Biochemist: The target is an Actinomycetes response regulator with a CheY-like receiver domain, and this sequence may cover just one domain: MSPARDSRTSPEPGTSPAQASEPADAALRVILVDDENLIRSALATMLSLEADLDVRGEAATVADGLCLAEAVQPDVAVLDLQLPDGDGLELAARIGEASPATRCLVLTSHARPGYLKRALAQGVLGFLPKTSSADQLARAVRSVAAGRRQGWI

The starting design is a 68-residue minibinder: PSRRERELLAQKRGLEDRLEVYKAEMRFIKAFPEQISAAAVRGNKNKLSAFLNSAYSVLDQIKEVRAQ

Predicted starting complex, target first:
Amino acid sequence: MSPARDSRTSPEPGTSPAQASEPADAALRVILVDDENLIRSALATMLSLEADLDVRGEAATVADGLCLAEAVQPDVAVLDLQLPDGDGLELAARIGEASPATRCLVLTSHARPGYLKRALAQGVLGFLPKTSSADQLARAVRSVAAGRRQGWI
Amino acid sequence: PSRRERELLAQKRGLEDRLEVYKAEMRFIKAFPEQISAAAVRGNKNKLSAFLNSAYSVLDQIKEVRAQ
Repeated sequence: MSPARDSRTSPEPGTSPAQASEPADAALRVILVDDENLIRSALATMLSLEADLDVRGEAATVADGLCLAEAVQPDVAVLDLQLPDGDGLELAARIGEASPATRCLVLTSHARPGYLKRALAQGVLGFLPKTSSADQLARAVRSVAAGRRQGWI
Repeated sequence: PSRRERELLAQKRGLEDRLEVYKAEMRFIKAFPEQISAAAVRGNKNKLSAFLNSAYSVLDQIKEVRAQ
């Protein structure tokens, strides 16, 4: 789809049929990469309750997650640490190359010192335990989208 | 009861306990999509967080048992 095909998205000047503009430009665009269908669906549901978060896609692997990040160019990618074809830190590094404006938040069941060290070396801003609440997850997404470090040791 | 009998009874109890854990985990997994949908309709973030944390725990336990 080309931007030029819609050069006339005008709501007609002086005409106001009760059509409200959606505030989509204010919403943070988020993708999720997690290989467990139940978990990924629940995360998408939790994040979608936040008016300022827009889940734009989901993937189950490193390869599909990278393709998704390239296509969507999201503000935040929420990545599971363990994926069937690699790990979330490898994916975060590749997303950093393919979509440089995207910030990555990694979820993990186990925050080992080696993973935290790798996360910092890869420029991952967020490293959050899977036991985090819905509010903690949403705050972490907002924080890393703003370029702030969100970590847990 | 002999020492061997006590050992076999302990093994049997261990297997029975693992079976009950499996049954409980399967019941949880079967109900999970409906419970997530119900909590989402109500906007209940605390329930969603609780269900998500329970799902992580159940899936980790299933993975550990399958690896044995």

Where is the site?

Structural biologist: It centers on the target's helical stretch from Leu38 to Leu49, with Glu36, Glu50 and residues Lys130 to Asp135 alongside. The starting design has no reliable pose there. Each effect rests on how a prediction rates the interface, so structures and outcomes are computed, not measured.

Biochemist: What does R6K/N53Q do as a first step?

Structural biologist: Predicted affinity stays about level. Both substitutions are conservative, one in each binder helix, and the pose remains uncertain. The starting sequence is still the working design.

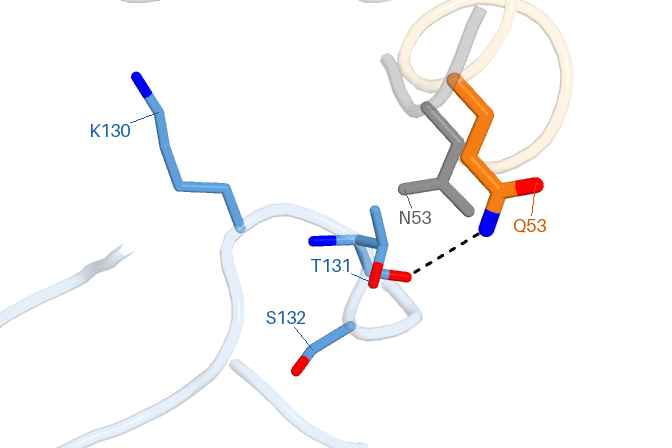
N53Q near target Lys130, Thr131 and Ser132, with the old side chain gray, the new one orange and target residues blue. These views use one predicted model apiece and draw its polar contacts as dashes; the text follows the consensus of the predictions, so the two can differ.

Biochemist: And F32I/L52M?

Structural biologist: It is predicted to impair binding and is dropped. Hydrophobic residues replace one another in the binder's loop and second helix, but without a dependable pose, contacts cannot explain the loss.

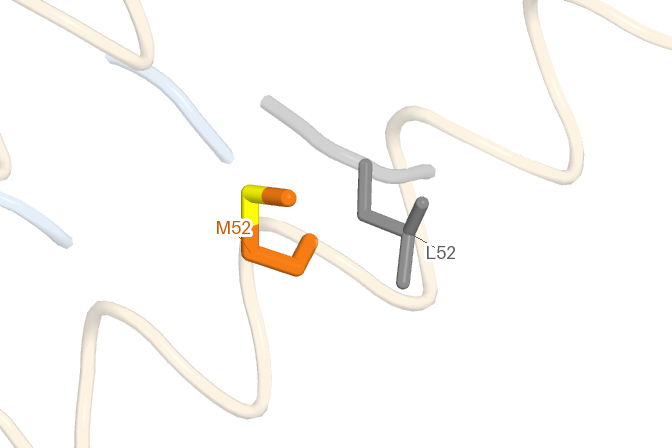
L52M, with the old binder laid onto the new pose and no target residue close enough to draw.

Biochemist: What about I29V/L52F?

Structural biologist: This is expected to be a weaker binder, so it is set aside. A first-helix side chain shrinks and a second-helix one turns aromatic, again with no trustworthy pose to interpret.

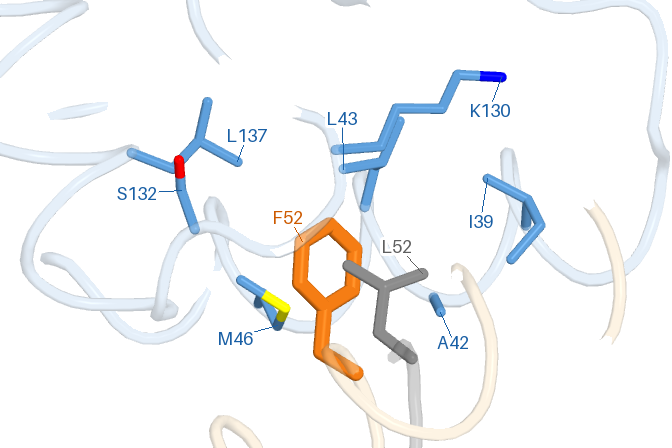
L52F among target Ile39, Ala42, Leu43, Met46, Lys130, Ser132 and Leu137.

Biochemist: How does M26E/K47R fare?

Structural biologist: Predicted affinity increases greatly, and this becomes the working design. A defined pose emerges, with Glu26 of the binder's first helix lying against target Thr45, Ser48 and Leu49. Glutamate can offer its methylenes for packing while its charged tip stays hydrated, which may suit this partly polar patch. Binder Arg47, in the second helix, makes no lasting contact, but the pair arrives together, so neither gets sole credit.

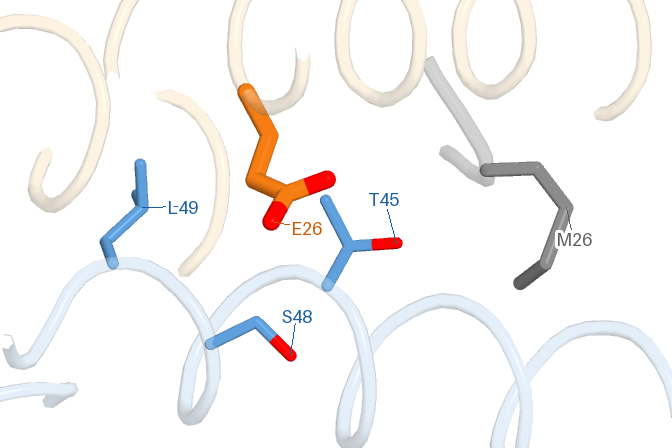
M26E beside target Thr45, Ser48 and Leu49, with the old binder laid onto the new pose.

Biochemist: What happens with E7I/G14E?

Structural biologist: Predicted binding hardly moves, and the pair is not kept. Neither first-helix position holds a steady contact with the target before or after, which probably explains the tolerance.

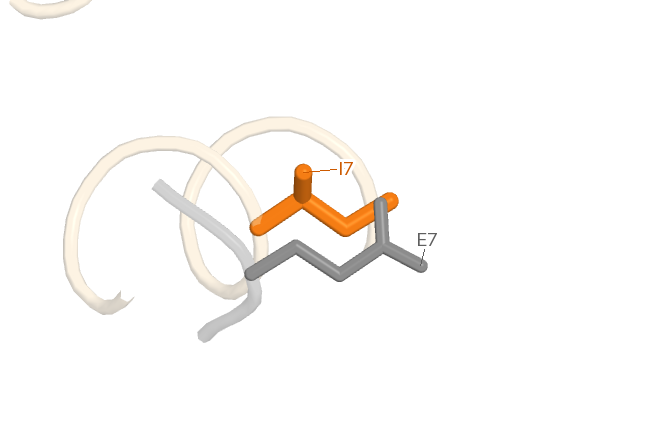
E7I, with no target residue near enough to draw.

Biochemist: And F51W/Y56Q, in the second helix?

Structural biologist: Predicted affinity is essentially unchanged, so the working design stands. Binder Trp51 covers target Leu38 and Ala42 as the phenylalanine does. Binder Tyr56 rests on target Ile39 and Lys130, whereas glutamine hydrogen-bonds to target Ser109 instead. Other contacts come and go, suggesting an even trade.

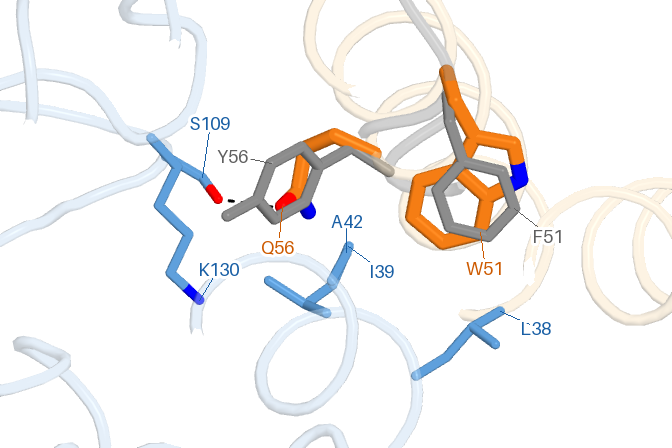
Y56Q and F51W with target Leu38, Ile39, Ala42, Ser109 and Lys130.

Biochemist: What comes of K23A/E26Q?

Structural biologist: It is predicted to diminish binding and is discarded. Binder Lys23 lies along target Thr45, which the short alanine only grazes. Binder Gln26 keeps target Thr45 and Leu49 but loses Ser48. Thinner first-helix packing is a plausible cause, though either substitution could be responsible.

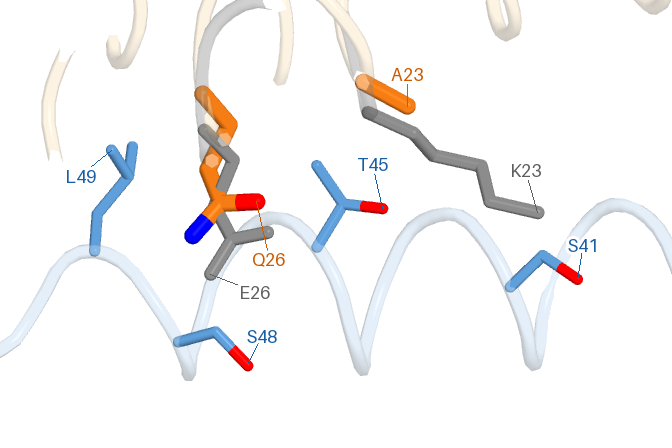
E26Q and K23A beside target Ser41, Thr45, Ser48 and Leu49.

Biochemist: How about I29F/Y56Q?

Structural biologist: This is expected to bind about as well, and is not adopted. Binder Phe29 takes over isoleucine's hydrophobic contact with target Leu49. Binder Gln56 again swaps packing on target Ile39 and Lys130 for a hydrogen bond to Ser109, so the tyrosine ring appears replaceable.

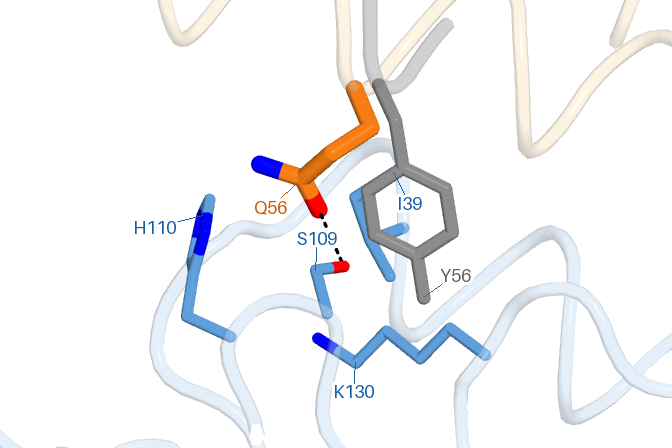
Y56Q near target Ile39, Ser109, His110 and Lys130.

Biochemist: What does N44H/L59M give?

Structural biologist: There is no appreciable change in predicted affinity, and the working design stays. Both second-helix positions keep their partners: binder His44 touches target Leu49, and binder Met59, greasy like leucine, meets target Glu36 and Ile39.

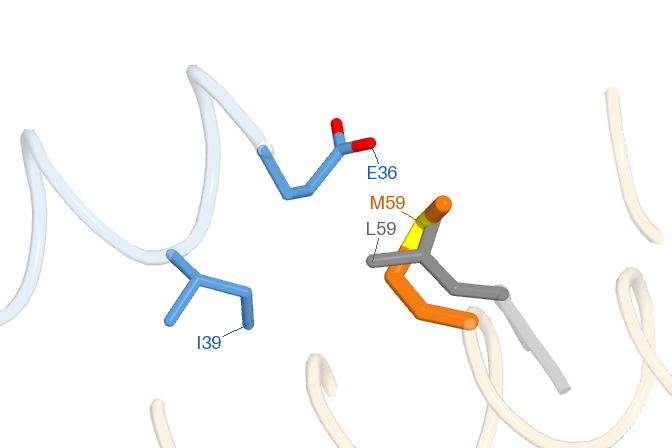
L59M against target Glu36 and Ile39.

Biochemist: And R42Q/S49H?

Structural biologist: It is predicted to improve binding, and both substitutions are carried forward. In the binder's second helix, Arg42 has no stable partner, while Gln42 hydrogen-bonds to target Asp135. Binder Ser49 bonds to the backbone of target Ala134; histidine instead bonds to the backbone of target Thr131 and Ser132 and packs against Ser132 and Ser133. A polar ring seems well matched to this loop's exposed backbone, although the step does not separate the two contributions.

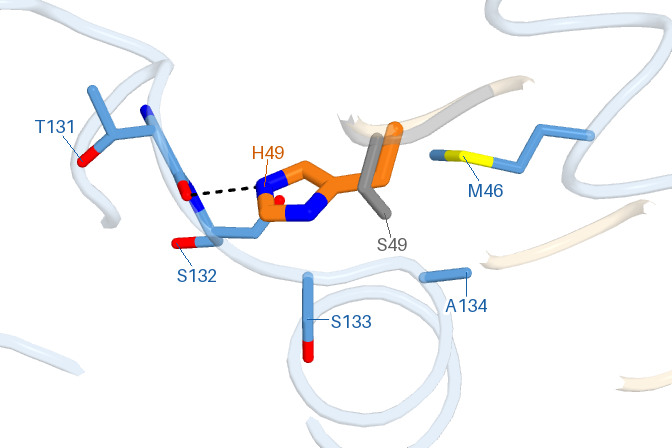
S49H with target Met46, Thr131, Ser132, Ser133 and Ala134.

Biochemist: What about L15I/E16A, in the first helix?

Structural biologist: Predicted affinity decreases, so the pair is rejected. Binder Leu15 sits against target Leu38, which isoleucine only brushes. Binder Ala16 moves into contact with that leucine, closer than the glutamate, but binder Ala55 loses it. Isoleucine branches nearer the backbone and may cover this hydrophobic spot less well.

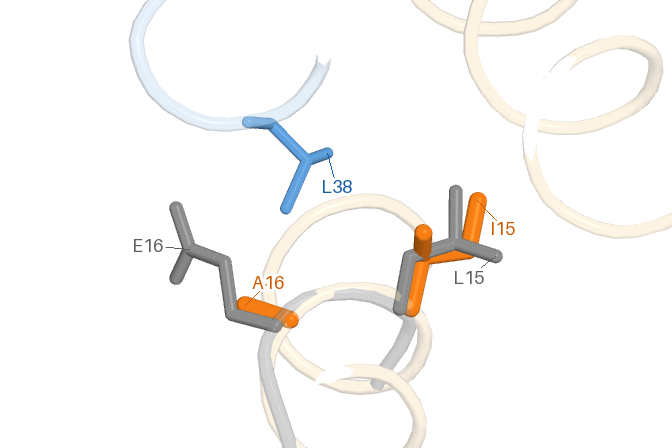
L15I and E16A beside target Leu38.

Biochemist: How does Q42R/F51L turn out?

Structural biologist: It is expected to be a much weaker binder and is abandoned. Binder Arg42 gives up the bond to target Asp135, and binder Leu51 loses the ring's packing on target Leu38 and Ala42. The pose shifts: binder Ile29 and Phe32 move onto target Leu38, binder Leu15 and Leu19 leave it, and binder Lys12 loses its salt bridge to target Glu36. Removing two holds at once may let the binder slide.

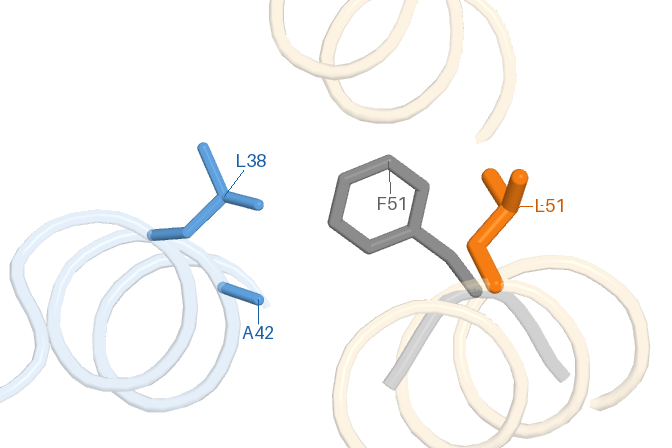
F51L with target Leu38 and Ala42.

Biochemist: And E26F/Q42R?

Structural biologist: This is predicted to impair binding, and the working design is retained. Binder Phe26 reaches target Thr45 and Leu49 but not Ser48, and binder Lys30 loses its hydrogen bond to that serine's backbone. Binder Arg42 again fails to engage target Asp135, despite their opposite charges. Either region could account for the decline.

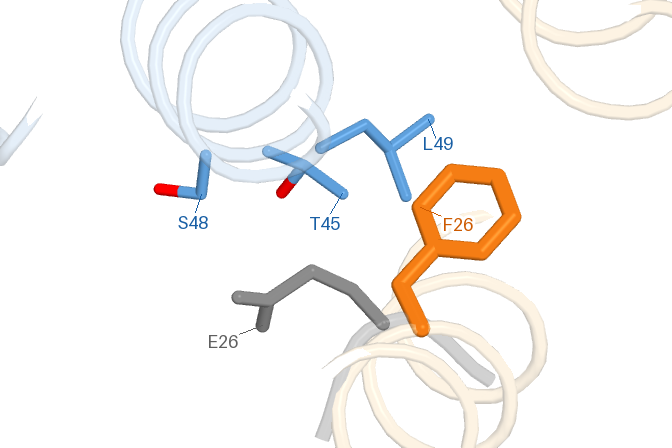
E26F beside target Thr45, Ser48 and Leu49.

Biochemist: What does K30E/F51L do?

Structural biologist: Predicted affinity holds roughly steady, and the pair is not taken up. Binder Glu30 cannot donate lysine's hydrogen bond to the target Ser48 backbone, binder Leu51 only skims target Leu38 and Ala42, and binder Gln42 lets go of target Asp135. New packing by binder Glu16 on target Leu38 and binder Asn44 on target Leu49 may compensate. So F51L need not be costly, and its earlier result probably depends on the combination.

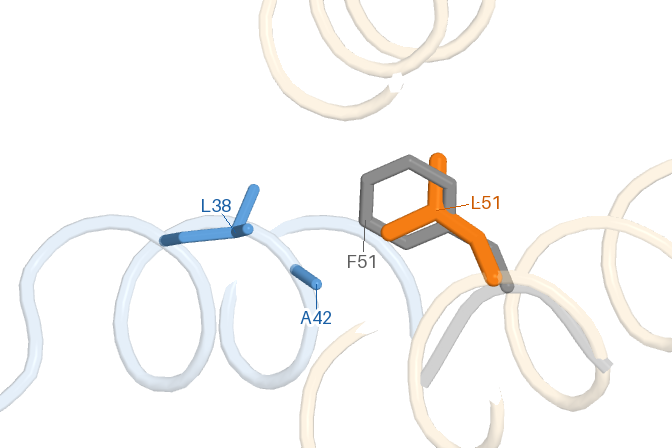
F51L near target Leu38 and Ala42.

Biochemist: How about E26H/H49S?

Structural biologist: It is predicted to diminish binding and is left behind. Binder His26 keeps target Thr45 and Leu49 and adds a bond to the Thr45 backbone, but misses Ser48. Binder Ser49 returns to target Ala134, surrendering histidine's hold on the loop from Thr131 to Ser133. Binder Lys12, Leu15 and Leu19 lose contacts too. This fits a useful role for binder His49 without isolating it.

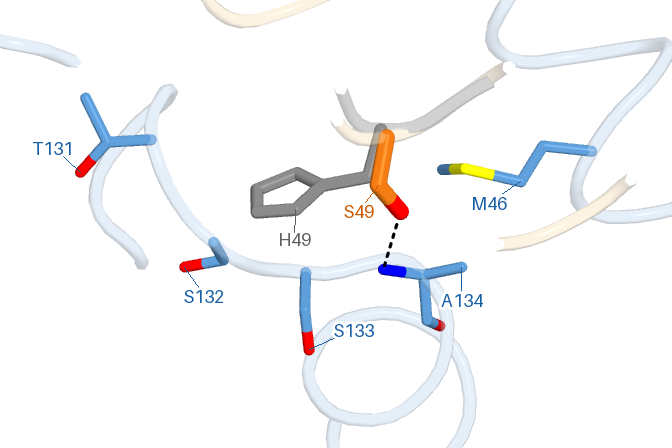
H49S with target Met46, Thr131, Ser132, Ser133 and Ala134.

Biochemist: What comes of K30M/A55F?

Structural biologist: Predicted affinity falls, so neither substitution stays. Binder Met30 cannot keep lysine's bond to the target Ser48 backbone. In the second helix, binder Ala55 touches only target Leu38, while phenylalanine also reaches Glu36 and Ile39. Yet binder Lys12, Leu15 and Leu19 lose their respective contacts with target Glu36, Leu38 and Ser41. The bulky ring may be wedging the first helix away.

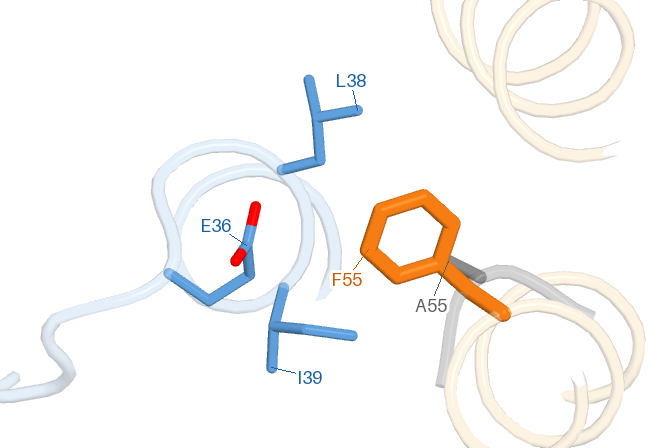
A55F against target Glu36, Leu38 and Ile39.

Biochemist: And F51Y/L59K?

Structural biologist: This is expected to be a weaker binder and is passed over. Binder Lys59 keeps leucine's packing on target Glu36 and Ile39 and adds salt bridges to Asp35 and Asp80, but comes close to the like charge of target Lys130. Binder Tyr51 retains target Ala42 and loses Leu38, which binder Leu15 and Ala55 also release. Repulsion and lost packing may outweigh the new ion pairs.

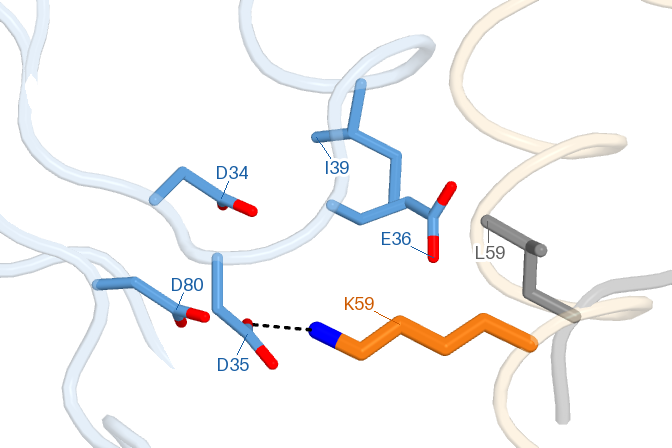
L59K among target Asp34, Asp35, Glu36, Ile39 and Asp80.

Biochemist: What happens with K23N/L48Y?

Structural biologist: Predicted affinity decreases, and the working design is unchanged. Binder Asn23 trades lysine's packing on target Thr45 for a hydrogen bond to Ser41. Binder Leu48, in the second helix, sits on target Thr45 and Met46; tyrosine extends to Ala42 as well. Meanwhile binder Leu19, Glu26 and Ile29 each lose a contact, so the larger ring may crowd the first helix.

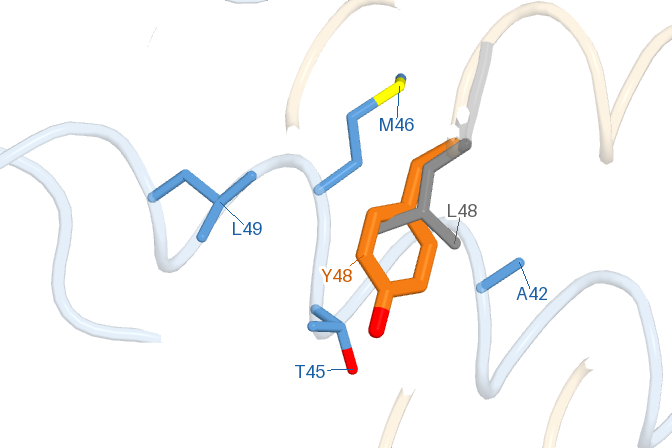
L48Y with target Ala42, Thr45, Met46 and Leu49, the old binder laid onto the new pose.

Biochemist: How does L19G/I29L fare?

Structural biologist: It is predicted to impair binding and is dropped. Binder Leu19 spans target Leu38, Ser41 and Ala42; glycine has no side chain to do so and also tends to destabilize helices. Binder Leu29 makes only glancing contact with target Leu49, where isoleucine packs, and binder Lys23 slips off target Thr45. Lost packing along the first helix is the likely cause.

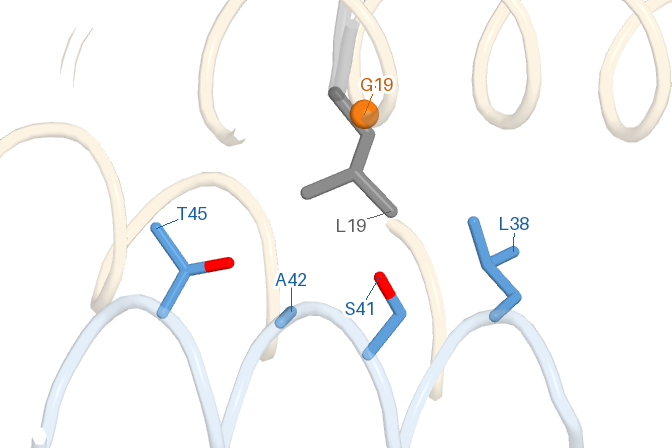
L19G beside target Leu38, Ser41, Ala42 and Thr45.

Biochemist: Which design comes out best overall?

Structural biologist: The one carrying M26E/R42Q/K47R/S49H, which has a confidently modelled interface and is expected to be a far stronger binder than the start: PSRRERELLAQKRGLEDRLEVYKAEERFIKAFPEQISAAAVQGNKNRLHAFLNSAYSVLDQIKEVRAQ

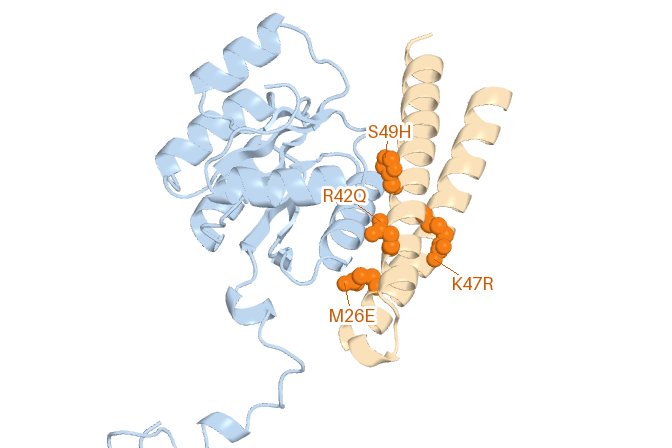
The whole final complex, with the target pale blue, the binder pale orange and side chains that differ from the start as orange spheres.

Biochemist: So what does this target want from a binder?

Structural biologist: The predictions favor two helices covering the target's surface from Leu38 to Leu49, with hydrophobic side chains at the center. Binder Leu15, Leu19, Phe51 and Ala55 surround target Leu38, binder Leu48 and Leu52 meet target Met46, and binder Leu52, Tyr56 and Leu59 cover target Ile39. Binder Lys23, Glu26 and Ile29 line the patch around target Thr45 and Leu49.

At the rim they favor polar partners: binder His49 for the backbone of target Thr131 and Ser132, binder Gln42 for target Asp135, and binder Lys12 and Lys45 for target Glu36 and Glu50. Binder positions 30, 44, 51 and 56 show some latitude.

Since substitutions come in pairs, the cautions are tentative. The predictions disfavor trimming binder Leu19 or Lys23, replacing binder Glu26, reverting binder Gln42 or His49, putting large rings at binder positions 48 or 55, and placing lysine at binder position 59. Extra contacts at one position appear to be a poor bargain when neighboring packing is lost.